Nanobody substitutions against a YlxR domain-containing protein

The target, a YlxR domain-containing protein from Actinomycetes: MSADGVDSTLVTRTCIGCRSRDAVTALVRLVAVPGETTTVVTPDPRRSMPGRGAHLHPDPRCLELARRRKAFGRALRLEGPLDLTPLDAVADRTMHQ

The starting nanobody: QLQLVESGGGLVQPGGSLRLSCEASGFTVEYFGMAWYRQAPGKQRELVAFIYIAGETKYADSVKGRFTISRDNAKNTVYLQMNSLRPEDTAIYYCAKKGAGPNSNTVDYWGKGTPVTVSS

A model of the two together, with the target as the first chain:
Amino acid sequence: MSADGVDSTLVTRTCIGCRSRDAVTALVRLVAVPGETTTVVTPDPRRSMPGRGAHLHPDPRCLELARRRKAFGRALRLEGPLDLTPLDAVADRTMHQ
Amino acid sequence: QLQLVESGGGLVQPGGSLRLSCEASGFTVEYFGMAWYRQAPGKQRELVAFIYIAGETKYADSVKGRFTISRDNAKNTVYLQMNSLRPEDTAIYYCAKKGAGPNSNTVDYWGKGTPVTVSS
């Protein structure tokens, strides 16, 4: 609960993996960023990047569901190939530097 | 593999300050909810402070205005700045990685704890 009485957990979003609603504070926002040959789906954990966002639990089960359902393109309204490599860090990766 | 290492605890006089650190390895703190809990002798472990993925924070009523949770993503570290310490703050303080699943309130991983004693 914040000091000013405003609770950001009242804002909810749907996880594109499991389709459950949750507080936006429990989800990682994802945005599309142009790459050289493909659009890169990029984590935006601070919710600071411009553009349409999709939301995902940082849970490998939700990531795998979203991959199998091809949910990233639909949620971000993108066509064509997507680079999902940056999402490897969202789902409980071994150490990264 | 997955580790949470707390440091910065110790003995301090009432009204003093301490900064606890929790260095994480095996996962990226930026993508998870992280928390500090404490357990005083003979008491149940209680939530002290929580930082959400996007950086919003939540505090137990007993510490509001005195404690600040923060993180440094470059160092993969979470902090608890404790000001205006009182004898009632005496406890073992634990860093925790929160569960990531839908509507999870669970702790996925606990640190070993760092003791804090506030006495004159």
């Amino acid at each position: 609960m914040s000091a000013d009485g405003v609770d950001s957990t009242l804002v909810t979003r749907t996880c594109i993996g499991c389709r459950s609603r949750d507080a936006v504070t429990a989800l990682v926002r994802l945005v599309a960023v142009p790459g050289e040959t493909t659009t890169v789906v990029t984590p935006d954990p601070r919710r600071s990047m411009p553009g349409r966002g999709a939301h995902l639990h940082p849970d490998p089960r939700c990531l795998e569901l979203a991959r199998r359902r091809k949910a990233f393109g639909r949620a971000l309204r993108l066509e064509g190939p997507l680079d999902l490599t940056p999402l490897d860090a969202v789902a409980d990766r071994t150490m990264h530097q | 593999q997955l580790q949470l290492v707390e440091s910065g605890g110790g003995l301090v006089q009432p009204g003093g300050s301490l900064r606890l650190s929790c260095e994480a390895s095996g996962f990226t703190v930026e993508y998870f909810g992280m928390a500090w809990y404490r357990q005083a002798p003979g008491k149940q472990r209680e939530l002290v402070a929580f930082i959400y993925i996007a950086g919003e924070t939540k505090y137990a009523d007993s510490v509001k205005g005195r404690f600040t949770i923060s993180r440094d993503n470059a160092k993969n570290t979470v902090y608890l700045q404790m000001n205006s310490l009182r004898p009632e703050d005496t406890a073992i303080y634990y860093c925790a990685k929160k569960g990531a699943g839908p509507n999870s309130n669970t702790v996925d991983y606990w640190g070993k704890g760092t003791p804090v004693t506030v006495s004159s």

The site combined a largely nonpolar patch (target A26, L27, V28, P43, P45, P58, A89, V90) with charged residues such as D22, R47 and D92. From the binder's CDR1, E30 and Y31 lay against target P45, and F32 against P58. In CDR2, Y52 rested on target T25, I53 sat on the nonpolar patch and E56 paired with R47, while CDR3 reached target C18, D22 and H57 to D59.

Numbering is sequential along each chain, with no antibody scheme applied. All structures and binding outcomes here were computed, and none was measured. Each variant was made from the best design so far, which I call the parent.

1. I'd call E30F with Y31M a predicted loser for binding. The parent's Y31 lay across target P43, P45, A89 and V90, and the variant could not be placed reliably. A flat ring may suit those prolines better than flexible methionine, though E30F could share the blame.

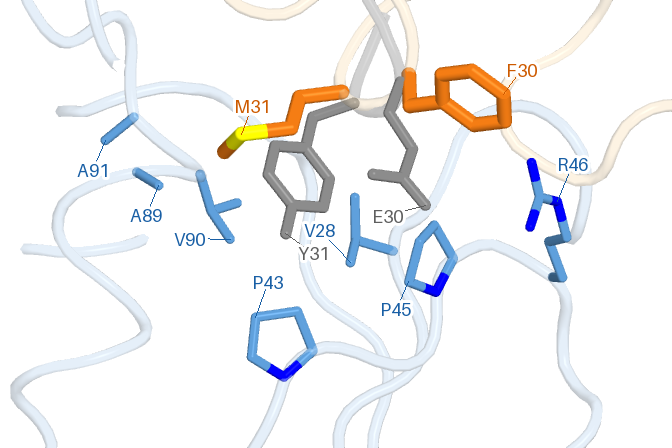
E30F and Y31M overlaid on the parent's pose near target P43, P45 and V90, with old side chains gray, new ones orange and target residues blue. The close-ups each come from a single predicted structure, whose polar contacts are dashed; a bond that most other predictions lack is treated as absent in the text.

2. F32Y with N103R was likely detrimental to binding relative to the parent. F32 had rested on target P58 and D92, and N103 had made a backbone hydrogen bond to target D22. Both substitutions added polar bulk, but without a trustworthy model I couldn't tell which mattered.

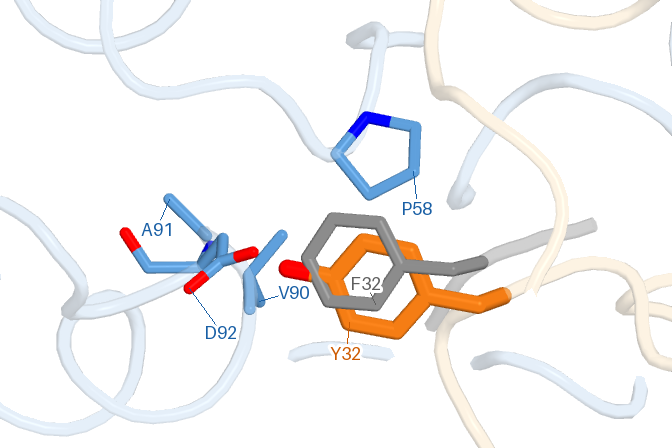
F32Y beside target P58, V90, A91 and D92.

3. With I53W and K97Q in place, the binder was predicted to hold more loosely. I53 had nestled among target A26, L27, V28, P45 and P58, whereas K97 only grazed target D92. No dependable complex emerged; my guess is that tryptophan was too big.

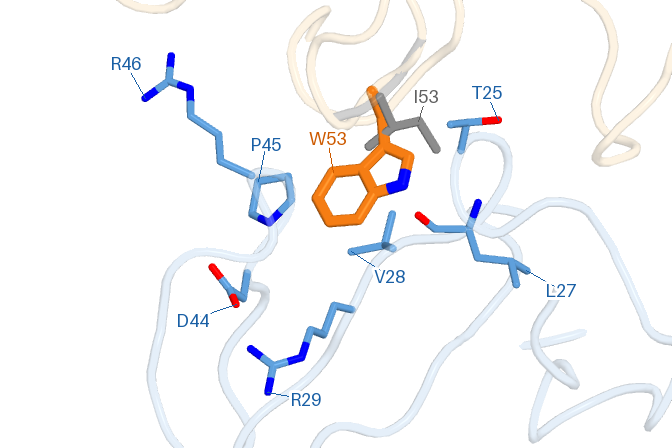
I53W overlaid on the parent's pose near target L27, V28 and P45.

4. I'd count K58V with A100I as a loss in predicted binding. K58 had no consistent partner, while A100's methyl sat against target P58 and D59. Branched isoleucine may have crowded that spot, although the variant's placement was uncertain.

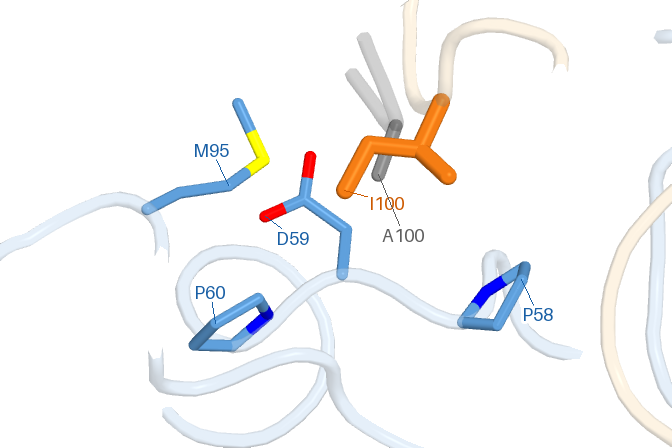
A100I next to target P58, D59 and P60.

5. G26W, E56D and P102H together were expected to bind less well than the parent. They enlarged a glycine near target T94, shortened the acid paired with target R47, and removed a proline from target C18 and H57. Any could have hurt, and no reliable structure separated them.

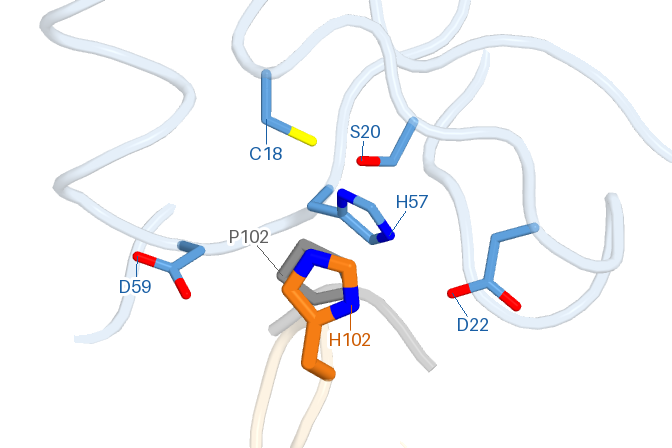
P102H near target C18, D22 and H57.

6. Once E30I, G101Y and N103R went in, modelled binding weakened. G101 had skimmed target D22, H57, D59 and R61. Arginine at binder 103 might seem a natural partner for target D22, but no convincing complex supported that. Losing glycine may have disturbed the loop.

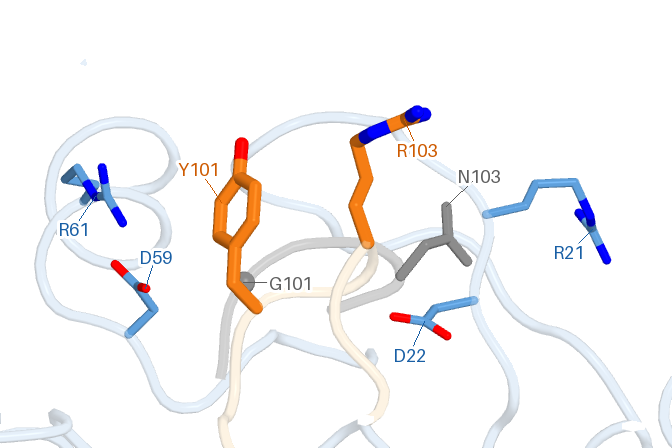
G101Y and N103R near target D22, D59 and R61.

7. I'd put I53L with A54Q among the predicted losers. I53 had fitted the nonpolar patch, with A54 just brushing target P45, R46 and R47. The new arrangement was unresolved, but different branching or a longer neighbor could have spoiled that fit.

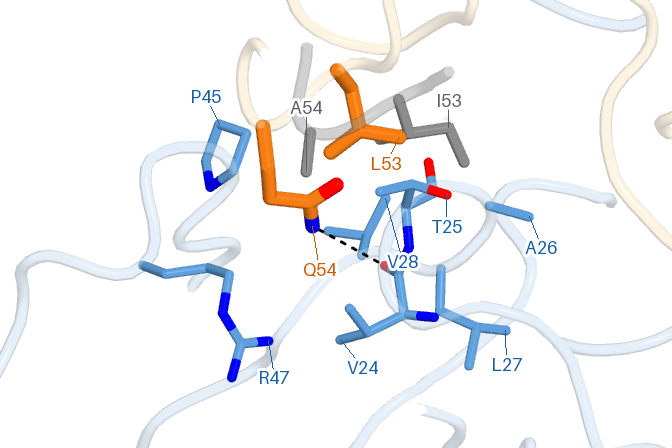
I53L and A54Q by target L27, V28, P45 and R47.

8. Relative to the parent, Y31F with P102G likely harmed binding. One took the hydroxyl off the ring lying on target P43, P45, A89 and V90; the other removed proline's rigid surface from target C18 and H57. With no credible pose, the cause stayed open.

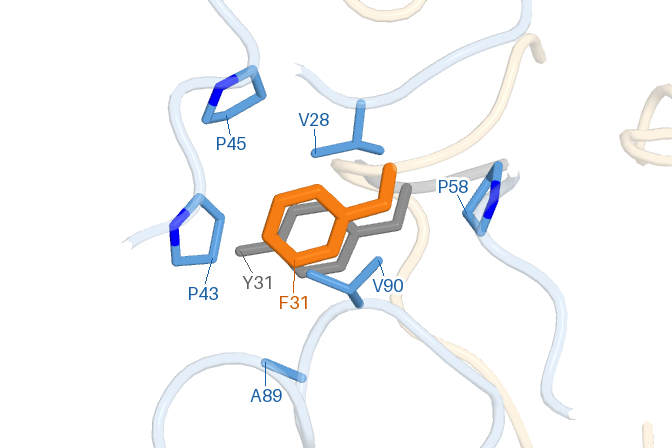
Y31F among target P43, P45, A89 and V90.

9. With E30I and Y52F, the binder was predicted to hold more tightly, and this became the parent. F52 kept tyrosine's contact with target T25, while I30 touched target P45 more lightly than glutamate had. Binder R71 also came near the like-charged target R46. These contacts didn't explain the gain.

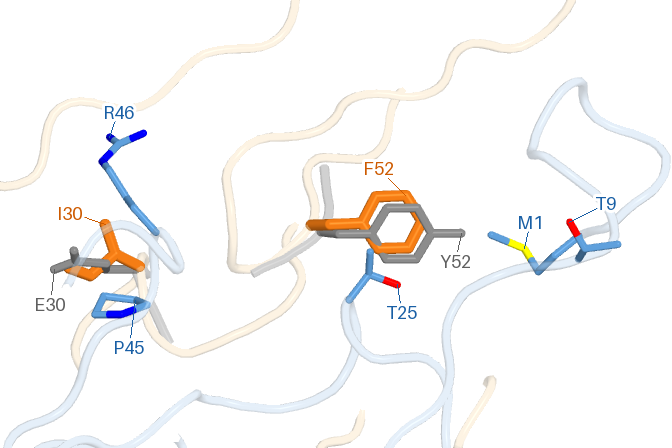
E30I and Y52F with target T25, P45 and R46.

10. I'd call A54G, E56D and A100G a big predicted winner, and all three were carried forward. G54 formed a backbone-to-backbone hydrogen bond with target P45. Binder I53 gave up packing on that proline but gained backbone hydrogen bonds to target T25 and R47. D56 and G100 made only light contact, and binder P102 picked up target C62. Removing methyl groups plausibly let the loops settle closer, though no substitution was tested alone.

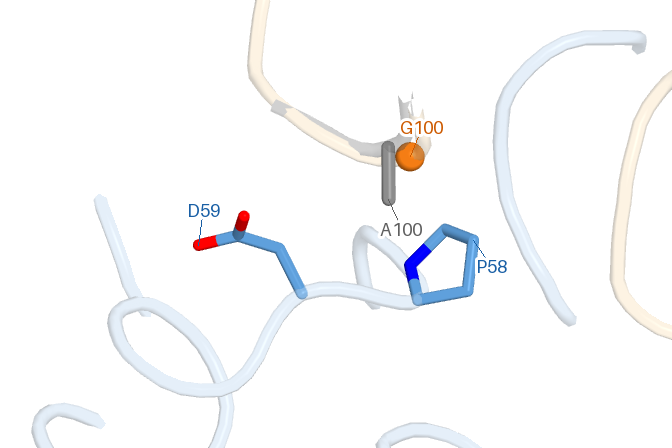
A100G beside target P58 and D59.

11. T28N, F52Y and G100A were likely neutral for binding, so the parent stayed. N28 hydrogen-bonded to the backbone of target A89, Y52 added target T9, and A100 again rested on target P58 and D59. Binder F27 and F32 gained packing too, yet the extra contacts brought no net predicted benefit.

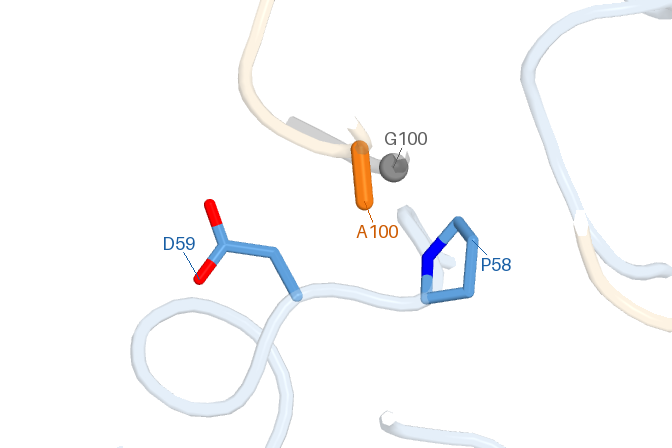
G100A beside target P58 and D59.

12. Given P102R and D108Y, the binder was expected to bind far more loosely. P102 had sat against target C18, H57 and C62, while D108 had no stable contact. The variant couldn't be placed with confidence, but I suspect a long, charged arginine fitted proline's compact seat poorly.

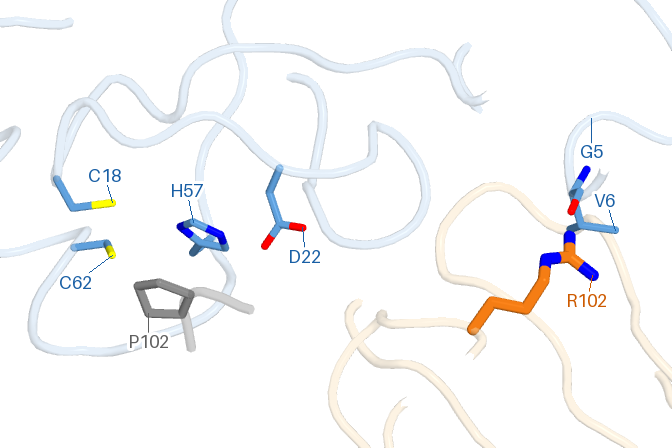
P102R overlaid on the parent's pose near target C18, H57 and C62.

13. I'd rate Y31F, T57E and G101E a heavy predicted loss. The binder shifted, and F31 merely brushed target P86, where tyrosine had covered V28, P43, P45, A89 and V90. Neither glutamate found a steady partner. The missing hydroxyl could have mattered, as could introducing an acid near target D22 and D59.

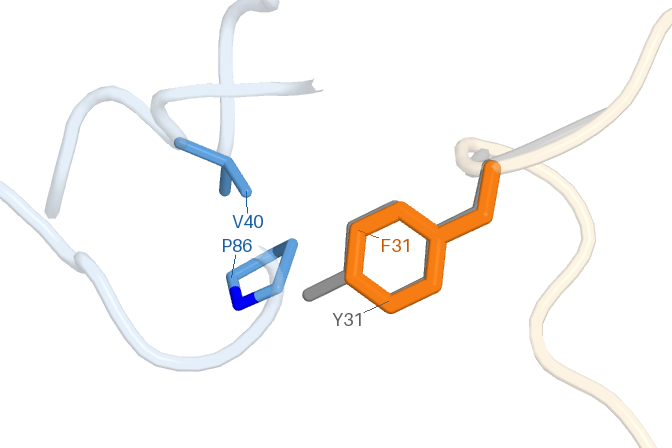
Y31F near target V40 and P86, with the parent overlaid on the variant's pose.

14. Against the parent, G100S, G101N and P102T were likely very damaging to binding. The glycines had passed lightly over target H57 and D59, leading into the packed proline. No firm pose was found; possibly the turn needed glycine's backbone freedom and proline's fixed bend.

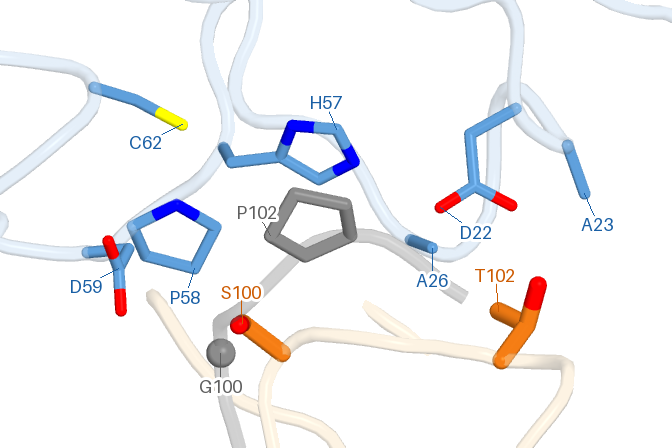
G100S and P102T overlaid on the parent's pose near target H57, P58, D59 and C62.

15. After T28D and D56E, computed binding tightened, making this the new parent. E56 packed against target T25 and formed a salt bridge with R47, both of which aspartate had only grazed. D28 lightly touched target A89 and R93, and binder F32 gained target A91. Glutamate's extra reach is my preferred explanation, but T28D may have contributed.

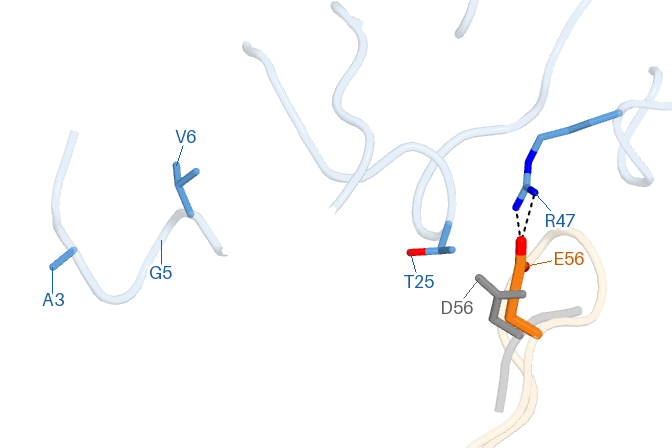
D56E with target T25 and R47.

16. I'd call D28N, F52M and I53V a predicted loser by a wide margin. M52 still lay on target T25, and N28 lost only a faint contact with target R93. V53, however, lost isoleucine's close packing and the backbone hydrogen bonds to target T25 and R47, making it my main suspect. Binder F32 also came off target A91.

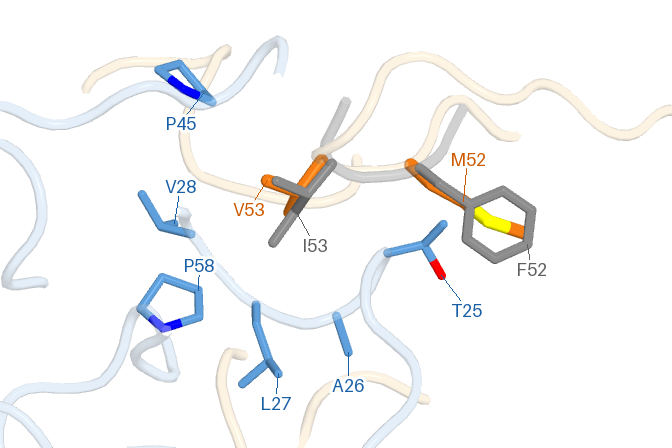
F52M and I53V near target T25, L27, V28 and P58.

17. F52Q with I53W was likely much worse for binding than the parent. It replaced the ring on target T25 with a polar chain and put a bulky indole where isoleucine had fitted target A26, L27, V28 and P58. As in variant 3, no reliable pose emerged, and crowding seemed plausible.

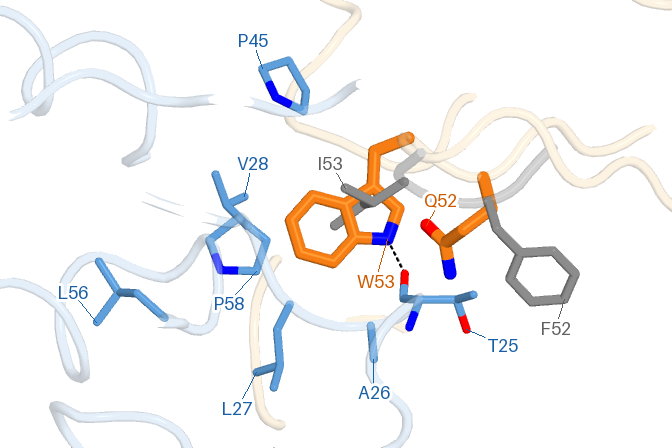
F52Q and I53W near target T25, A26, V28 and P58.

18. With I30E and G101F, the modelled grip was far looser. F101 gained packing on target C18, H57, D59 and C62, and binder I53 regained target P45, but binder P102 lost target H57. E30 kept target P45 while losing isoleucine's contact with R46. The new ring may have competed with the neighboring proline or strained the turn, though I30E could also have been costly.

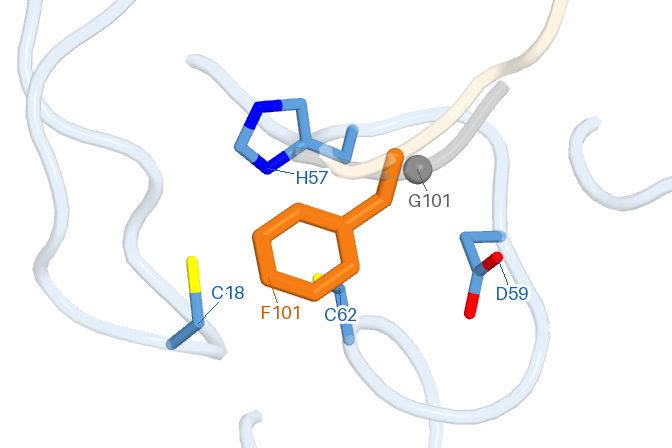
G101F among target C18, H57, D59 and C62.

19. I'd mark I30E, F32R and N103M as a predicted loser. R32 kept target P58, hydrogen-bonded to the V90 backbone and paired with D92, while M103 made a backbone hydrogen bond to target D22. Binder F27 and I53 gained packing, but positions 30, 32 and 56 lost theirs on target R46, A91 and T25, respectively. Perhaps the new polar bonds didn't repay the cost of stripping water from charged groups.

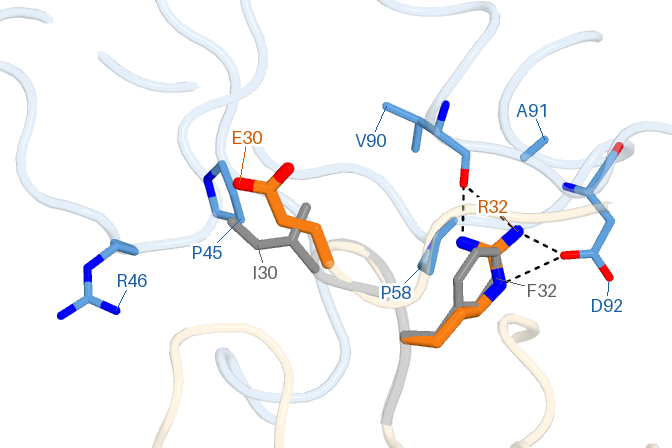
I30E and F32R with target P45, R46, P58, V90 and D92.

The best design was variant 15, predicted to bind far better than the start. Its net substitutions were T28D, E30I, Y52F, A54G and A100G, with position 56 back at glutamate.

Its sequence: QLQLVESGGGLVQPGGSLRLSCEASGFDVIYFGMAWYRQAPGKQRELVAFIFIGGETKYADSVKGRFTISRDNAKNTVYLQMNSLRPEDTAIYYCAKKGGGPNSNTVDYWGKGTPVTVSS

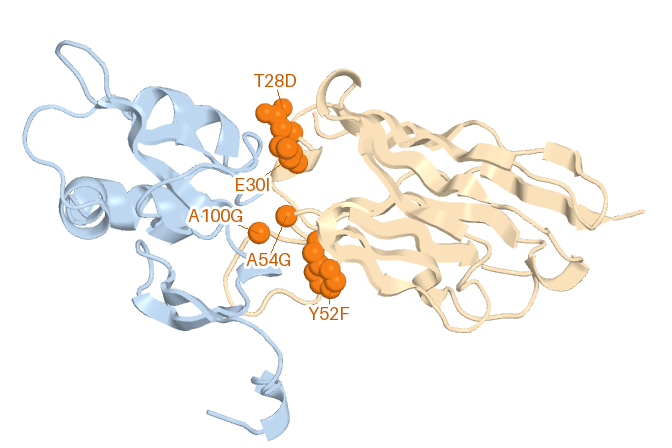
The final complex, with the target pale blue, the binder pale orange and side chains that differ from the start as orange spheres.

The predictions favored a closely fitted nonpolar core. In CDR1, that meant I30 on target P45 and R46, Y31 across target V28, P43, P45, A89 and V90, and F32 on target P58, A91 and D92. In CDR2, they favored an aromatic at 52 against target T25, isoleucine at 53 on the nonpolar patch, and glycine at 54, with the loop's backbone hydrogen-bonding to the target. In CDR3, they favored small residues at 100 and 101, followed by proline against target C18, H57 and C62. Salt bridges from binder E56 to target R47 and binder K97 to target D92 completed the modelled interface.

On these predictions, I'd avoid replacing binder Y31, F32, I53 or P102, or adding bulk at 54 or 101, or anything beyond alanine at 100. Every variant doing so fared worse, although substitutions always came in groups, so individual blame remains an inference. Extra contacts alone were a poor guide: the models favored keeping the existing nonpolar fit, with small residues where the loops ran close to the target.